A nanobody against a plant protease inhibitor

The target is a protease inhibitor from a rosid plant, possibly one domain of a larger protein. Its site spans a helix, several strands and their adjoining loops, mixing charged and hydrophobic side chains. All structures and binding outcomes here are computed predictions, and none comes from an experiment.

Target sequence: MTRNQLGPSQLADPSQLAETLIETKSEGKRSLKVTNCKGKSSWPELIGVKGTVAEATIERENPLVDAIIVLEGTPVTRDFLCDRVRVWVNTDGIVTQIPHIG

Starting nanobody: EVQLQASGGGLVQAGGSLRLSCAASGRTSDIKATAWFRQAPGKEREFVTAIRWKTGRTSYTDSVKGRFTISRDNAKNTVYLEMNSLKPEDTAVYYCATLELFLNDYDDDESLYDYWGQGTQVTVSS

The two are predicted to dock like this:
Amino acid sequence: MTRNQLGPSQLADPSQLAETLIETKSEGKRSLKVTNCKGKSSWPELIGVKGTVAEATIERENPLVDAIIVLEGTPVTRDFLCDRVRVWVNTDGIVTQIPHIG
Amino acid sequence: EVQLQASGGGLVQAGGSLRLSCAASGRTSDIKATAWFRQAPGKEREFVTAIRWKTGRTSYTDSVKGRFTISRDNAKNTVYLEMNSLKPEDTAVYYCATLELFLNDYDDDESLYDYWGQGTQVTVSS
Repeated sequence: MTRNQLGPSQLADPSQLAETLIETKSEGKRSLKVTNCKGKSSWPELIGVKGTVAEATIERENPLVDAIIVLEGTPVTRDFLCDRVRVWVNTDGIVTQIPHIG
Repeated sequence: EVQLQASGGGLVQAGGSLRLSCAASGRTSDIKATAWFRQAPGKEREFVTAIRWKTGRTSYTDSVKGRFTISRDNAKNTVYLEMNSLKPEDTAVYYCATLELFLNDYDDDESLYDYWGQGTQVTVSS
């Protein structure tokens, strides 16, 4: 099932994976979707926060994830994990992207 | 500070088994992962395996997959390494180390590990 649902064309903004899972079906129609991940999945409020503070906040607010600080420009894998939140930081250690599960 | 005590090494014949322990004490609440590294005579220290304390996710270097199993007892702050089907090339000093902050998707980079045990000798005779 797509999302609209698993539908590939609805990824207008890939930075918002949880947001892209907009539930257009009435509640029972979704097939496999990324929402199998449990707990808070996105932290838009942490942009501009110090990376170590963001890491601690994320792990406190979702005890099922590890937060990983990643310097902007570092190559990373293209996989998806429900137990990982990458915290992208600039060279000053400041969060530059909305942290989210993935 | 975290103190690590690695133990359980010894002399064993090829094909045998050993269980190593890494007991953590001190300020253990910040530990996120424990890894085992090993250093054979004349060789560089190399990553063997790691376990993430919160999620239980494990990783293994290819040469030990299927023979070694890492596990953790959170109540005792102790990580174990079960080594089965041991080979002479497994002979090394085995070190445990802990990490308090994940950086750049790496768990096999020894430079990211904050605290290290003294090591325990494993010798596998043929």

Residues are numbered sequentially along each chain, without an antibody numbering scheme. At the start, the binder's CDR1 and CDR2 loops face the target's acidic Glu55, Glu59, Asp66 and Asp83, while CDR3 lies along the strand carrying Ile68 and Ile69. Every mutation is in the binder. Each mutant is built from and compared with the reference, the best design so far.

1. Problem: Evaluate arginine 52 to glycine with phenylalanine 102 to leucine: better binder, worse, or equivalent? Solution: Far worse, by prediction. In the reference, Arg52 in CDR2 forms a salt bridge with target Asp66, and Phe102 in CDR3 rests against target Asp66 and Ile68. The mutant has no reliable pose, and either loss could be responsible.

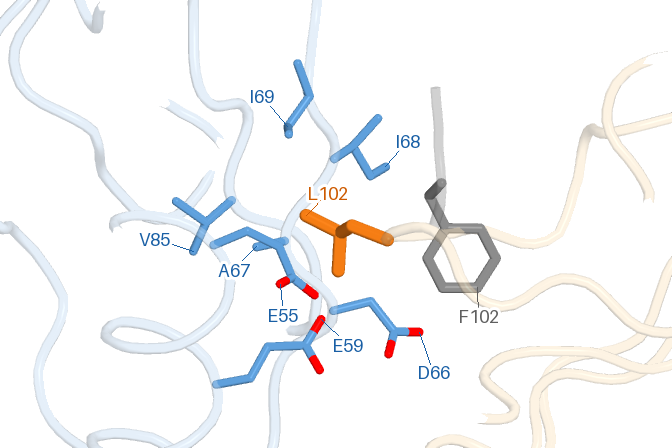
Phenylalanine 102 to leucine, overlaid on the earlier pose near target Asp66, Ile68 and Ile69, with the old side chain gray, the new orange and the target's residues blue. These views use one predicted model apiece and draw its polar contacts as dashes; the text goes by what most predictions agree on, which may be fewer bonds.

2. Problem: May I ask whether leucine 103 to phenylalanine with tyrosine 106 to asparagine is bad news for binding? Solution: No, the prediction is good news, and this becomes the reference. Phe103 packs against target Ile69, as leucine did, while Asn106 gives up a glancing touch on target Pro75. Nearby, binder Asp105 gains contact with target Ile68 and a salt bridge to Arg84. That may explain the improvement, though neither mutation can be credited alone.

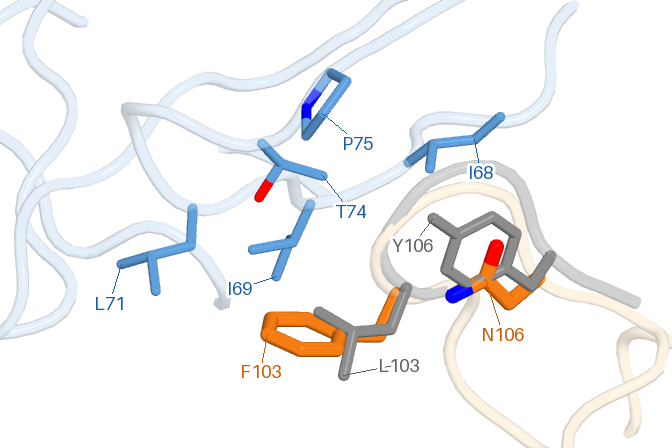
Leucine 103 to phenylalanine and tyrosine 106 to asparagine, with target Ile69 and Pro75.

3. Problem: Is it correct that the phenylalanine 102 to arginine mutant outperforms the reference? Solution: Incorrect; it is predicted to underperform badly. Phe102 packs against target Asp66 and Ile68 and makes a backbone hydrogen bond with Ile69; arginine only grazes the two isoleucines. Binder Asn104 also loses hydrogen bonds to target Leu71 and Thr74. Despite gains elsewhere, this version of CDR3 seems to accommodate arginine poorly.

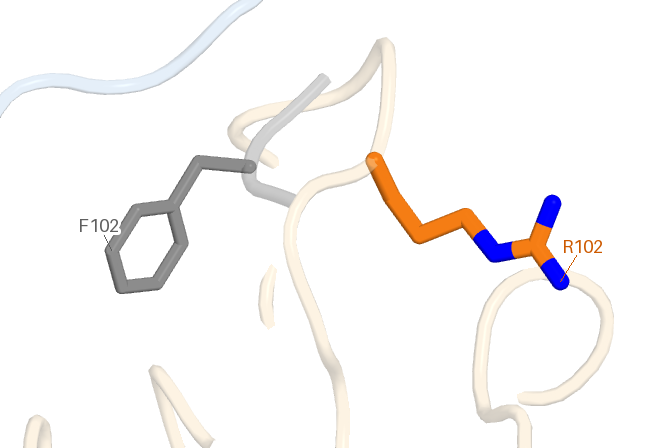
Phenylalanine 102 to arginine, with the old binder overlaid on the new pose and no target residue near enough to draw.

4. Problem: Is complex formation favoured or disfavoured by threonine 55 to leucine with phenylalanine 102 to arginine? Solution: Strongly disfavoured in the model. Leu55 in CDR2 extends threonine's contact with target Asp83 to Leu64, Val65 and Asp66, but Arg102 again hardly reaches the strand. Since arginine alone fares badly, we learn little about leucine.

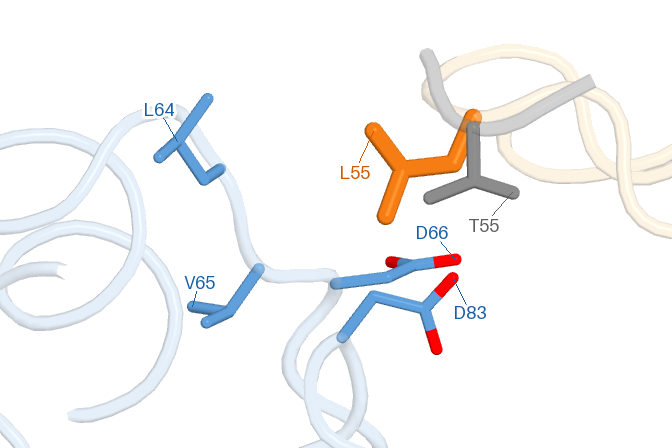
Threonine 55 to leucine, with target Leu64, Val65, Asp66 and Asp83.

5. Problem: Does leucine 101 to serine with phenylalanine 102 to arginine bind worse than the reference? Solution: Yes, it is expected to be much worse. Small, polar Ser101 abandons leucine's packing against target Glu55 and Ile69. Arg102 keeps the backbone bond to target Ile69, but binder Asn104 again loses hydrogen bonds, suggesting a loosened CDR3.

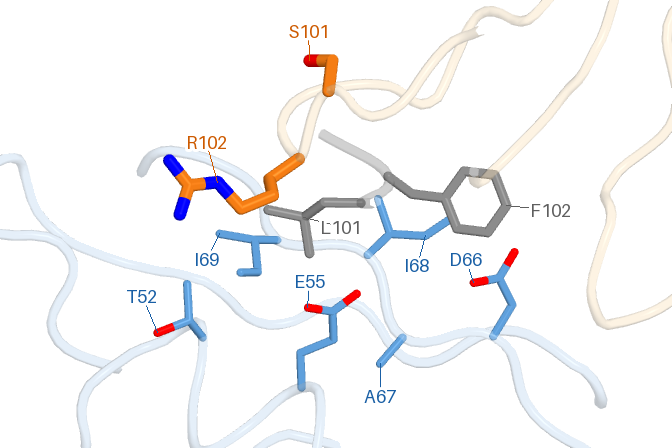
Leucine 101 to serine and phenylalanine 102 to arginine, with target Glu55, Ile68 and Ile69.

6. Problem: Phenylalanine 102 to tryptophan with phenylalanine 103 to alanine: keep or toss? Solution: Toss; predicted binding worsens sharply. Both phenylalanines lie along the target's Ile68–Ile69 strand, and the mutant finds no dependable placement. Tryptophan may be too bulky, alanine too small, or both.

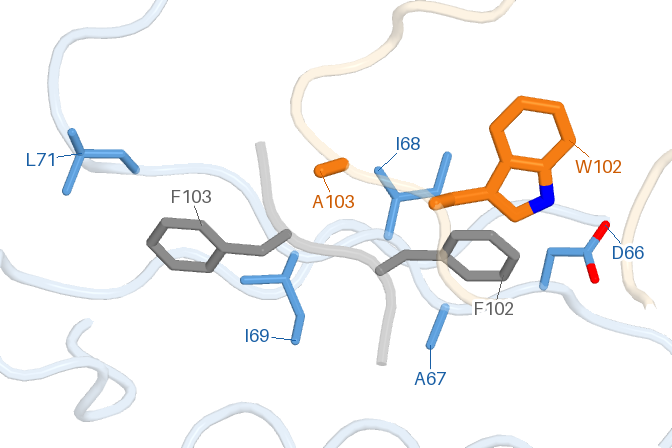
Phenylalanine 102 to tryptophan and phenylalanine 103 to alanine, with target Ile68 and Ile69.

7. Problem: Evaluate phenylalanine 102 to arginine with aspartate 107 to glycine: better, worse, or equivalent? Solution: A better predicted binder, and the new reference. The pose shifts: Arg102 packs against target Ile69 and Leu71, and binder Lys54 gains packing on target Glu59 and Asp66, although other contacts are lost. Neither residue at 107 holds a steady target contact, yet glycine is all that separates this from mutant 3. Its flexibility, or the removed charge, may let CDR3 settle differently around arginine.

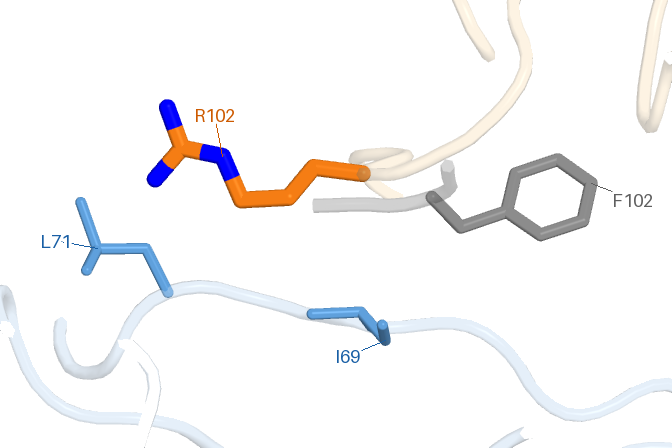
Phenylalanine 102 to arginine, with the old binder overlaid on the new pose beside target Ile69 and Leu71.

8. Problem: Would arginine 57 to serine with asparagine 106 to phenylalanine be bad news for binding? Solution: Yes, very bad news in the prediction, which yields no trustworthy pose. Arg57 in CDR2 lies against target Leu81 and pairs with Asp83, whereas Asn106 only brushes target Thr77. Serine lacks arginine's reach and charge, making it the likelier culprit, though the added ring may contribute.

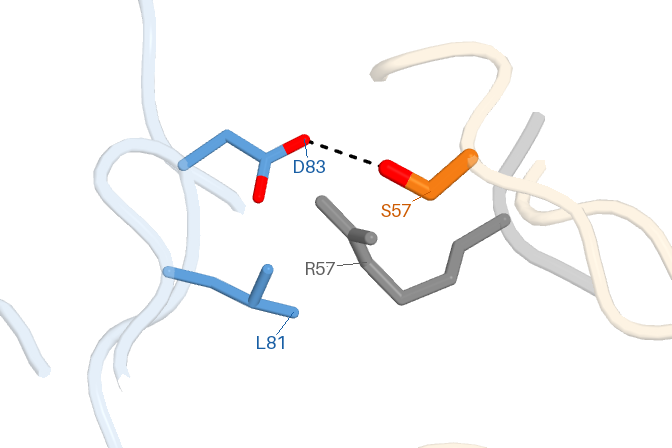
Arginine 57 to serine, with target Leu81 and Asp83.

9. Problem: Is it correct that the threonine 55 to leucine mutant outperforms the reference? Solution: Correct, as computed, and it becomes the reference. Leucine keeps threonine's contacts with target Asp66 and Asp83 and adds Val65, against which binder Lys54 stops packing. The longer hydrophobic side chain plausibly covers that valine better, a benefit that Arg102 may have masked in mutant 4.

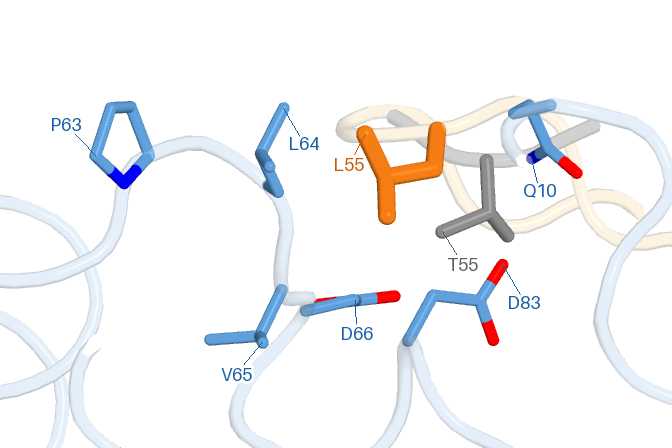
Threonine 55 to leucine, with target Val65, Asp66 and Asp83.

10. Problem: Is complex formation favoured or disfavoured by lysine 54 to phenylalanine with arginine 57 to serine? Solution: Heavily disfavoured, by prediction, with no credible pose. Lys54 forms a salt bridge with target Glu59 and a hydrogen bond to the Val65 backbone; Arg57 pairs with target Asp83. Removing two positive charges probably leaves this acidic surface poorly matched.

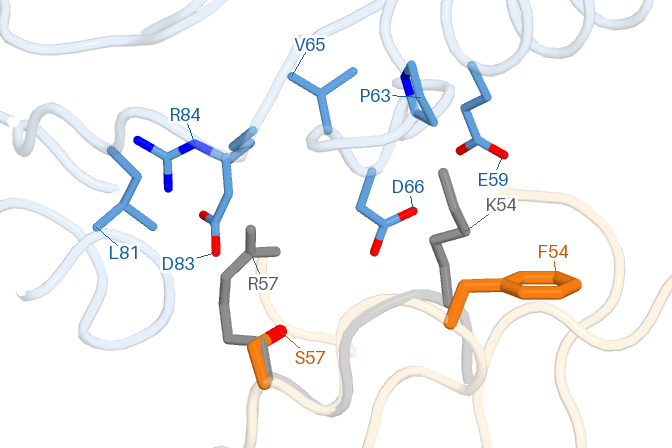
Lysine 54 to phenylalanine and arginine 57 to serine, overlaid on the earlier pose near target Glu59, Val65 and Asp83.

11. Problem: Does arginine 52 to histidine with arginine 57 to threonine bind worse than the reference? Solution: Yes, far worse in the model, which cannot place it with confidence. The arginines pair with target Asp66 and Asp83 and lean on Ile68 and Leu81. Both replacements are shorter and largely uncharged, so they presumably cannot sustain those salt bridges.

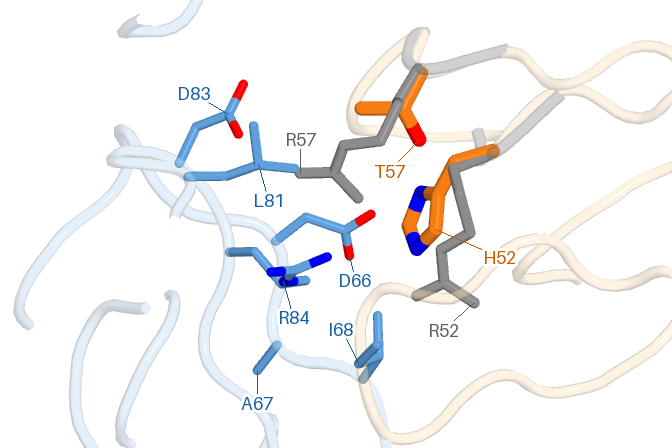
Arginine 52 to histidine and arginine 57 to threonine, overlaid on the earlier pose near target Asp66 and Asp83.

12. Problem: Arginine 52 to leucine with arginine 102 to lysine: keep or toss? Solution: Toss; expected binding falls steeply and the pose is uncertain. Leucine cannot form Arg52's salt bridge with target Asp66. Lysine preserves the charge at 102, but may not reproduce arginine's packing against target Leu71.

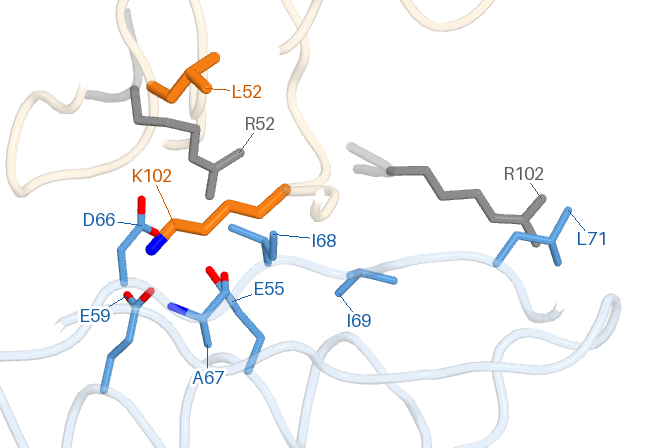
Arginine 52 to leucine and arginine 102 to lysine, overlaid on the earlier pose near target Asp66 and Leu71.

13. Problem: Evaluate arginine 52 to lysine with arginine 57 to histidine: better, worse, or equivalent? Solution: A much worse predicted binder, lacking a convincing pose. Even a retained positive charge at 52 does not save this pair. Arginine's reach and flat, hydrogen-bonding tip may matter at target Asp66, Asp83 or both.

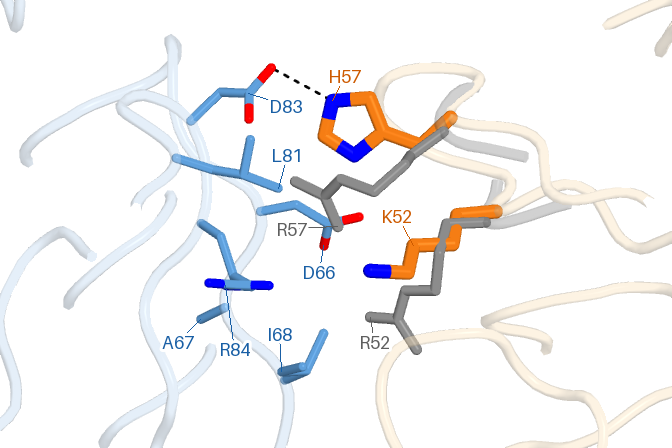
Arginine 52 to lysine and arginine 57 to histidine, with target Asp66 and Asp83.

14. Problem: May I ask whether arginine 57 to phenylalanine with aspartate 105 to serine is bad news for binding? Solution: Yes, the predicted loss is large, and no reliable pose emerges. Phenylalanine might cover target Leu81, but cannot replace Arg57's salt bridge with Asp83. Serine removes the charge that pairs Asp105 with target Arg84 and Arg86. Either loss could suffice.

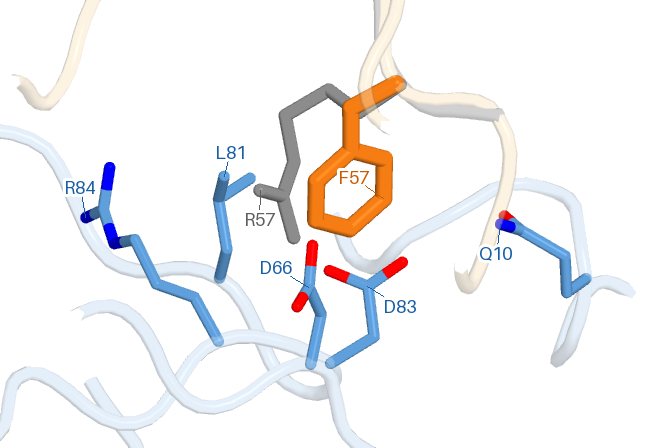
Arginine 57 to phenylalanine, overlaid on the earlier pose near target Leu81 and Asp83.

15. Problem: Is it correct that the phenylalanine 103 to leucine mutant outperforms the reference? Solution: Incorrect; the model puts it far behind. Both residues pack against target Ile68 and make a backbone hydrogen bond with Ile69, so the contacts do not explain the drop. The ring may simply fill the space better.

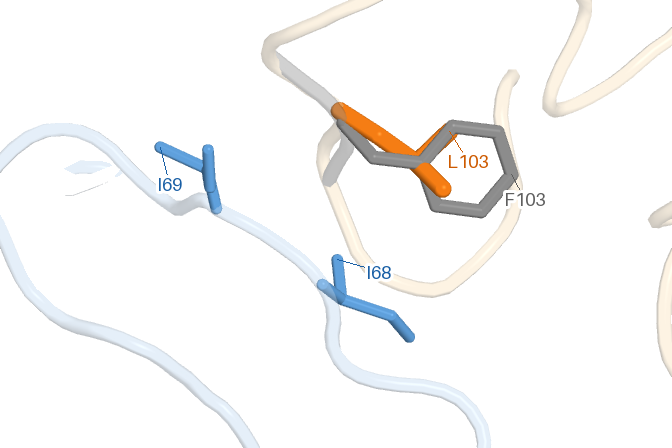
Phenylalanine 103 to leucine, with target Ile68 and Ile69.

16. Problem: Is complex formation favoured or disfavoured by aspartate 105 to alanine? Solution: Strongly disfavoured, by prediction. Aspartate pairs with target Arg84 and Arg86, hydrogen-bonds to Thr77 and packs against Val76; alanine merely skims Val76. The pose shifts, and binder Arg102 and Phe103 lose their packing. Aspartate thus appears to anchor CDR3, despite lying near the like-charged target Asp79.

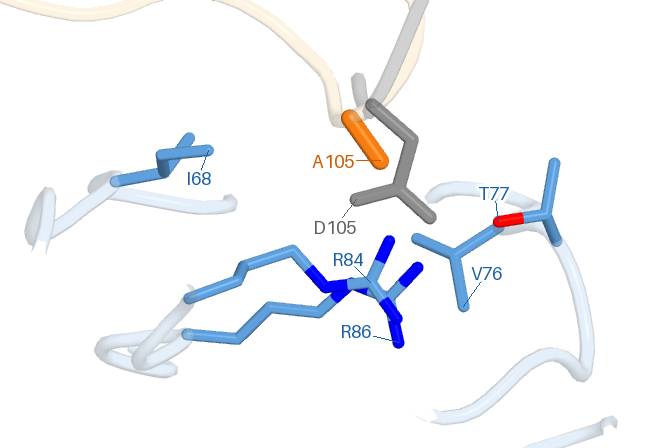
Aspartate 105 to alanine, with target Val76, Thr77, Arg84 and Arg86.

The best design is mutant 9, carrying Leu55, Arg102, Phe103, Asn106 and Gly107. It has a confidently modelled interface and is predicted to bind far better than the start.

Final nanobody: EVQLQASGGGLVQAGGSLRLSCAASGRTSDIKATAWFRQAPGKEREFVTAIRWKLGRTSYTDSVKGRFTISRDNAKNTVYLEMNSLKPEDTAVYYCATLELRFNDNGDDESLYDYWGQGTQVTVSS

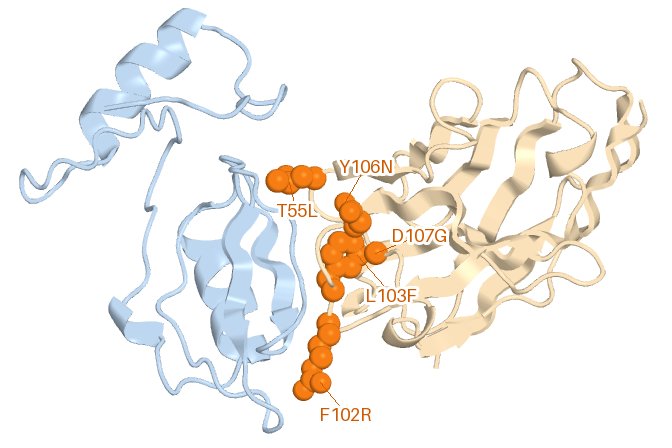
The final complex, with the target pale blue, the binder pale orange and side chains that differ from the start as orange spheres.

What does this target want? The predictions favor positive binder side chains facing its acidic residues: Lys32 at Glu55, Lys54 at Glu59, Arg52 at Asp66 and Arg57 at Asp83. Lys32 is never varied, and the other three change only alongside a second mutation, so their individual weights remain uncertain. Single mutations give firmer support for hydrophobic Leu55 over target Val65, aromatic Phe103 against target Ile68, and acidic Asp105 between target Arg84 and Arg86. Arg102, beside target Leu71, is favored only when accompanied by Gly107. The predictions argue against stripping charge from CDR2, shrinking residue 103 or neutralizing residue 105.